The target was a HEPN domain-containing protein from Candidatus Bathyarchaeota archaeon.

Target sequence: MAVNDKISKALKSAINHLENSISTLKNKDENSFADAVWHVAAELEYALFLFSVTLQNEKDKSGWRINPKRKKYEVGQTLVTVQNLLNEAEKHMESKKLLDAYKKTYIARHHILKVQEDLAKKKREALKKKAGKAKK

Starting nanobody, numbered sequentially along the chain: QVQLQESGGGLVQAGGSLRLSCAASGSTSNIETMGWYRQAPGKQRELVAHSGRFAPGFYADSVKGRFTISRDNAKNTVYLQMNSLKPEDTAVYYCNAESFSDDDEFSGYWGQGTQVTVSS

Modelled complex:
């Protein structure tokens, strides 16, 4: 399988997991949500690795910025932002604009990391509440 | 600003093992990807392995099955366990970290490198 086909397959898989993350968030199924987000992250990291191998010295990331309109973290809006970025990345792959697809995927991964960091923070805060209650 | 310090390189016979470490210091909370590159004499620097903060590691085909990347996020340290080393693995190994900084701009960081020499 050509590397570009592997990238496209990984992006499609990430989009499917992202749809599951949105569904499980709406259903308030926290374990399934965390699992879906982890799979999005894994597929995006795989895609970014393949981009890096394919682009090698042609990837110039200087001047890349996160979407400056993103002001405050909110999980639902963050997932919608990732969805839009990955749909754009797929369009770029179809147009053979590999560097543009790489940039969209890279920014999407950044937003997924924010979701994962928030989940990790909530776990730590829940453990502190249990520890405080146990001490009386 | 992030500083990276590699360790664990050296001379080893073919078939042997080495474990590389890379400790990150400074503004490490924004590091998203850490990875290992290598550069042999007369060749371009190539990606060996990388790991996202909360994702599994991925590997170049030339090292898959022999090398394992791992991260200790609490220590901001990434490791590269290198088994079944071959003379072709001889290179300077560089740690890389990538982040979007506090002003949301991309930043990439490199260590000074550590020499790995595999004798036949």

Every structure and outcome you will meet here was predicted by computer, not measured at the bench.

## S107V

We began in the binder's CDR3, where S107 had no lasting contact with the target. The S107V variant's engagement likely intensified, and it became the parent. Valine made no lasting contact either, so the contacts left this gain unexplained.

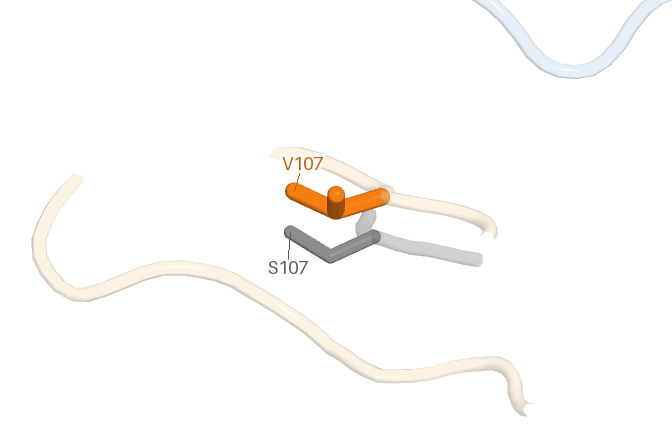
S107V, with no target residue near enough to draw; close-ups show old side chains in gray, new ones in orange and target residues in blue. Only one of the repeated predictions is pictured each time, with dashes for its possible hydrogen bonds; only those that persist from model to model count as bonds in the text.

## E32N

In CDR1, E32 hydrogen-bonded to the target's H110 and lay against H110 and L113. The E32N variant was predicted to bind far less tightly than the parent. Asparagine kept the hydrogen bond and the L113 contact but no longer packed against H110, while the binder's E98 gained packing with target Y106. Glutamate's extra length and charge probably mattered here.

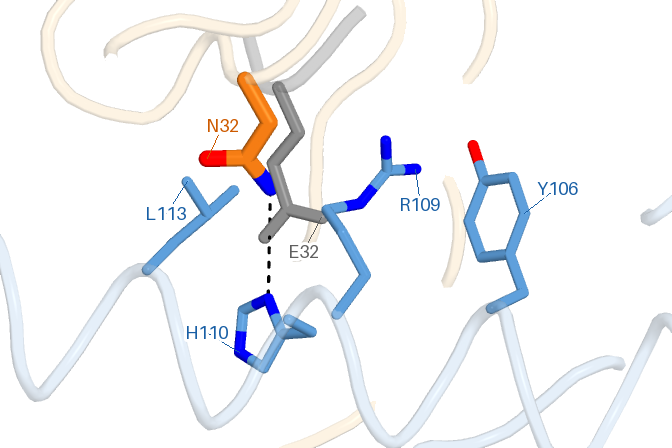
E32N beside target Y106, R109, H110 and L113.

## E32W and F100N

This variant paired E32W with F100N in CDR3, where phenylalanine had nestled against target I66, Y106 and H110. It lost heavily on predicted affinity. No reliable bound arrangement emerged. Disturbing two neighbors of H110 at once may have been too much, though neither mutation could be blamed individually.

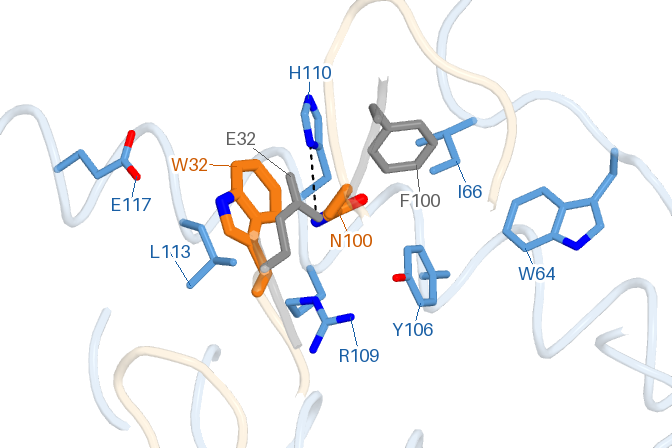
E32W and F100N with target residues including I66, Y106, H110 and L113.

## T33I

Back in CDR1, T33 hydrogen-bonded to the target's R109. T33I rendered the binder less potent at binding, by prediction. Isoleucine gave up that bond and leaned on target L48 and Y106, while framework L47 picked up target S52, V53 and Q56. The added contacts apparently did not pay off in this parent.

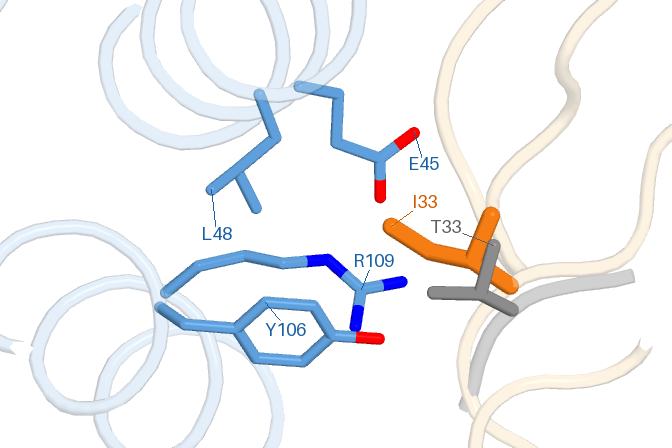
T33I among target E45, L48, Y106 and R109.

## F100P and D104S

Both mutations fell in CDR3, where F100 filled the space by target I66, Y106 and H110, and D104 touched I66 and hydrogen-bonded to it, backbone to backbone. The variant's engagement likely faded. Serine preserved those contacts and added target N67, but proline only grazed H110, and framework Q44 lost its bond to target N57. Losing the aromatic ring was a plausible cause, though it was not isolated.

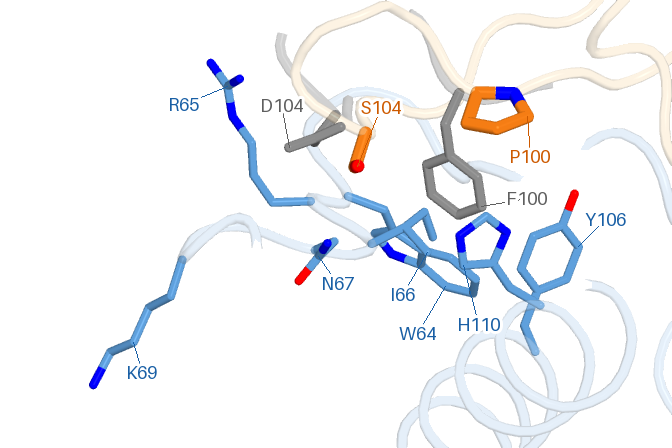
F100P and D104S near target I66, N67, Y106 and H110.

## D103L

D103, also in CDR3, used its backbone to hydrogen-bond with target R65. The D103L variant was expected to bind less tightly than the parent. That bond survived, so the contacts offered no explanation. Perhaps an acid simply suited the neighboring arginine better than a greasy side chain did.

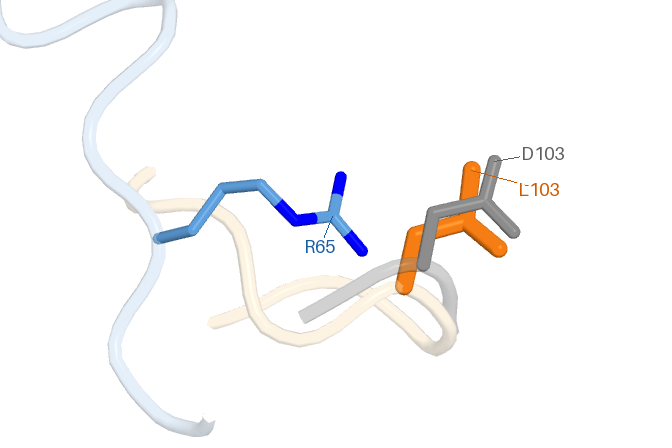
D103L next to target R65.

## H50I

In CDR2, H50 hydrogen-bonded to target E45 and rested against L48 and F49. Against the parent, H50I lost badly on computed affinity. The complex could not be modelled with confidence. Histidine's flat, polar ring may have fitted this mixed surface in a way that branched, nonpolar isoleucine could not.

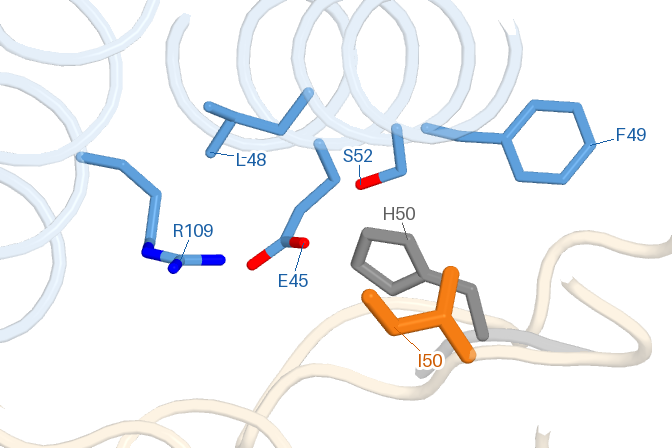
H50I with target E45, L48, F49, S52 and R109.

## F58N

Further along CDR2, F58 covered target E45, Y46 and F49. F58N was predicted to make the binder more potent at binding, and we carried it forward. Asparagine kept Y46 and F49 but released E45. Nearby, the binder's F54 gained a backbone hydrogen bond to target Q116, and A55 met target A41. The smaller residue may have let the loop settle more closely.

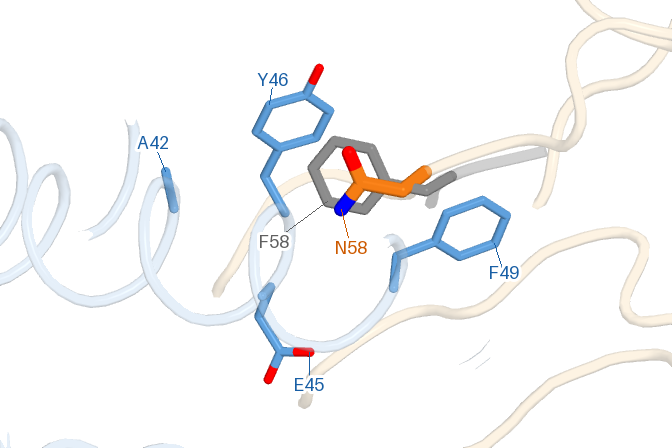
F58N facing target A42, E45, Y46 and F49.

## E32N with N58 in place

E32N came up again in the new parent, where glutamate still bonded to target H110 and touched H110 and L113. Engagement likely weakened, plainly but less steeply than before. Once more, asparagine kept the bond and lost the packing against H110, reinforcing the case for the longer, acidic side chain.

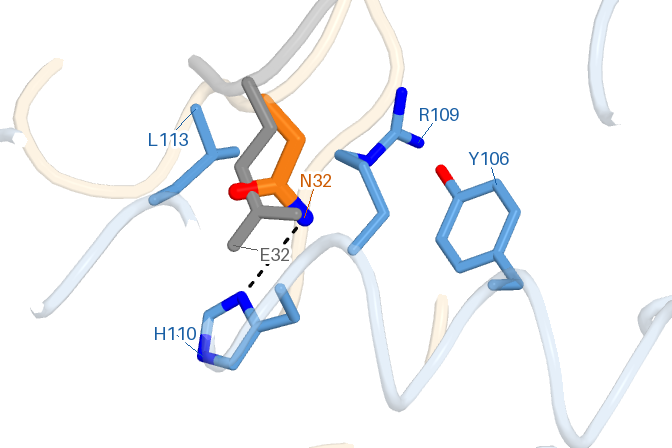
E32N in the N58 background, with target Y106, R109, H110 and L113.

## G52D and E98K

G52 in CDR2 only brushed target E45, while E98 in CDR3 formed a salt bridge with target K61 and a hydrogen bond with Y106. The G52D, E98K variant was modelled as binding far less tightly than the parent. Aspartate bridged to target R109 but crowded the like-charged E45, and lysine lost both polar links, merely touching Y106. The recently gained Q116 and A41 contacts also vanished. Either charge mismatch could have been responsible.

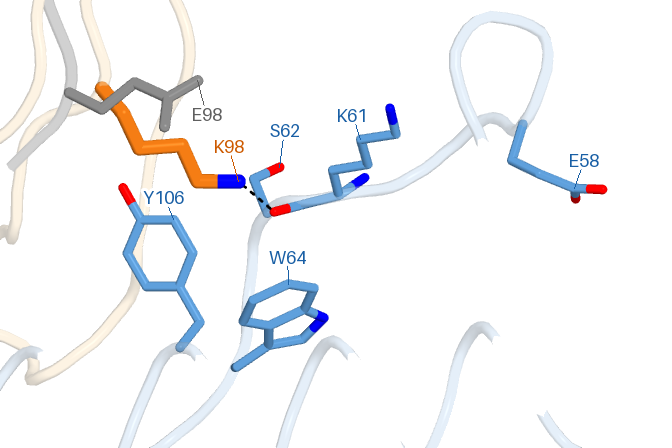
E98K near target E58, K61, S62, W64 and Y106.

## G52Y

Next, that same glycine, hardly in contact with target E45, became tyrosine. This variant lost by a wide margin on predicted affinity. The ring lay against E45, but the binder's F54, A55 and P56 lost contacts with target Q116, A41 and A42, respectively. Its bulk probably pushed CDR2 out of place.

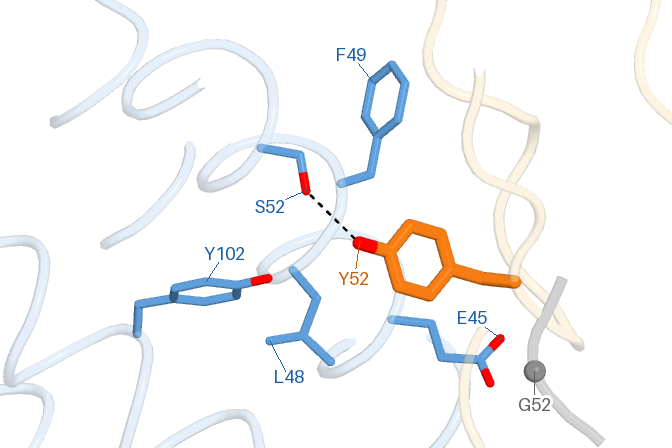
G52Y with target E45, L48, F49, S52 and Y102.

## Y59E

Y59 in CDR2 only skimmed target F49. Y59E left the binder neither clearly more nor less potent in the prediction, so the parent stayed. Glutamate was just as peripheral, suggesting that little depended on this side chain.

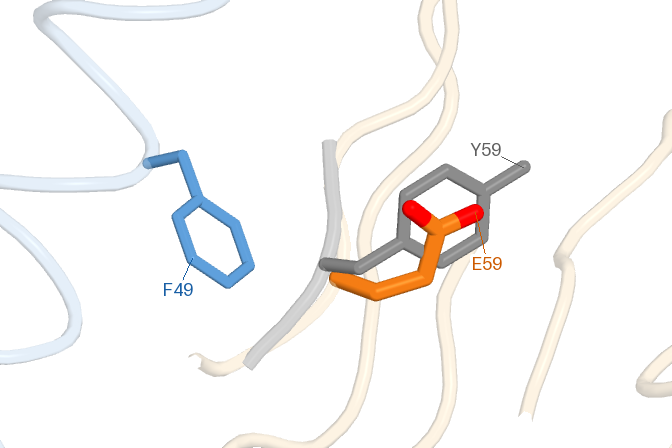
Y59E beside target F49.

## T33I and G52P

By now, T33 made only glancing contact with target E45, Y106 and R109, and G52 with E45. With T33I and G52P together, engagement likely strengthened, and this became the parent. Isoleucine settled against R109 and proline against E45. Compact, uncharged proline may have filled space without tyrosine's bulk or aspartate's charge, and threonine now had no hydrogen bond to lose. Still, T33I alone had hurt an earlier parent and G52P was never tried alone, so the credit belonged to the pair.

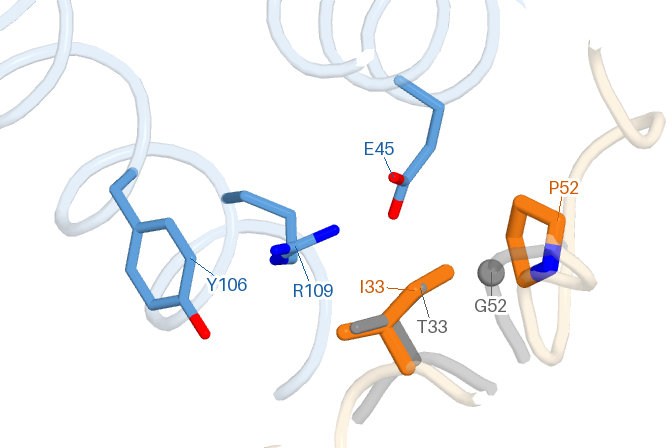
T33I and G52P with target E45, Y106 and R109.

## F106Y

The binder's F106, in CDR3, lay against the target's K61 and Y106 and shared a backbone hydrogen bond with W64. The F106Y variant was predicted to bind about as tightly as the parent and was not kept. Tyrosine preserved everything and added packing against W64, so either ring seemed adequate.

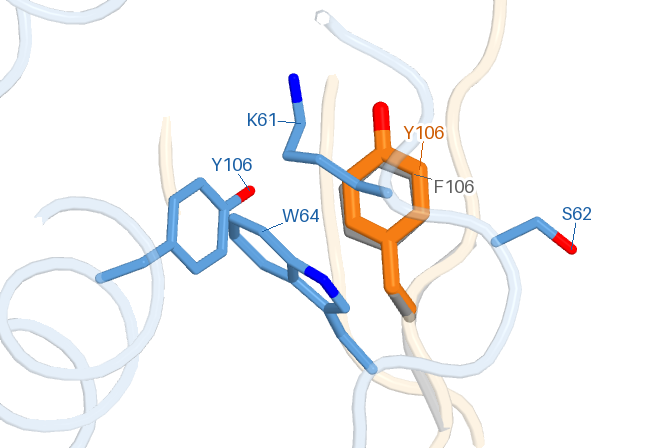
F106Y among target K61, S62, W64 and Y106.

## E32L and H50K

In this parent, E32 had a salt bridge to target R109 alongside its H110 and L113 contacts, and H50 rested on target F49. The E32L, H50K variant fell far behind on predicted affinity. It yielded no trustworthy docked structure. Leucine could not form the salt bridge and lysine lacked a ring to set against F49, but their effects could not be separated.

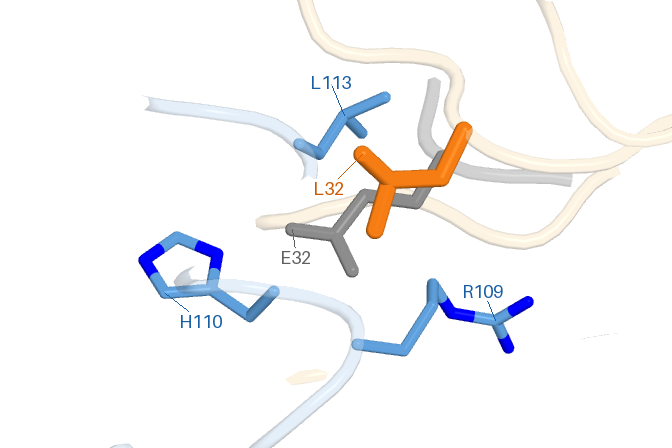
E32L, laid onto the earlier design's pose, with target R109, H110 and L113.

## What the predictions favored

The best design carried T33I, G52P, F58N and S107V. It was predicted to bind far better than the start, with a confidently modelled interface.

Final sequence: QVQLQESGGGLVQAGGSLRLSCAASGSTSNIEIMGWYRQAPGKQRELVAHSPRFAPGNYADSVKGRFTISRDNAKNTVYLQMNSLKPEDTAVYYCNAESFSDDDEFVGYWGQGTQVTVSS

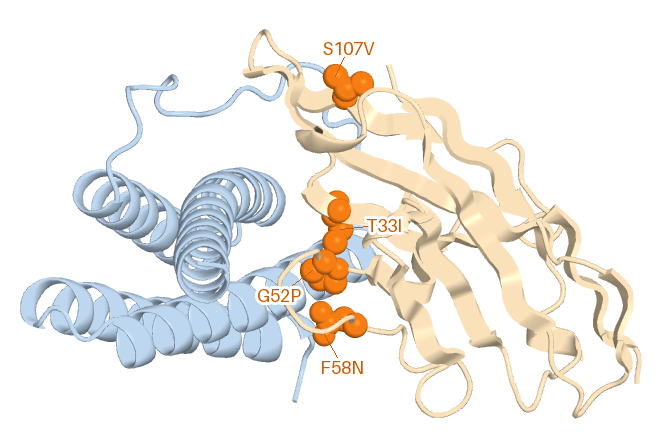
The final complex, with the target pale blue, the binder pale orange and the changed side chains as orange spheres.

So what did this target want? Along its helices, the predictions favored glutamate at binder position 32, reaching R109 and H110, and histidine at 50, against F49. They preferred a small polar residue at 58, and isoleucine at 33 together with proline at 52. The binder's R53, F54 and P56 also carried the interface, around target E117, L113 and W38, but were never varied.

In CDR3, the favored designs kept an acid at 98 for target K61 and an aromatic ring at 100, although both were changed only in pairs. They also kept aspartate at 103, an aromatic at 106, and backbone bonds to the target's W64 to I66 loop. Valine at 107 helped for reasons unseen.

The predictions argued against shortening E32, replacing H50, or putting bulk, and possibly negative charge, at 52 beside target E45.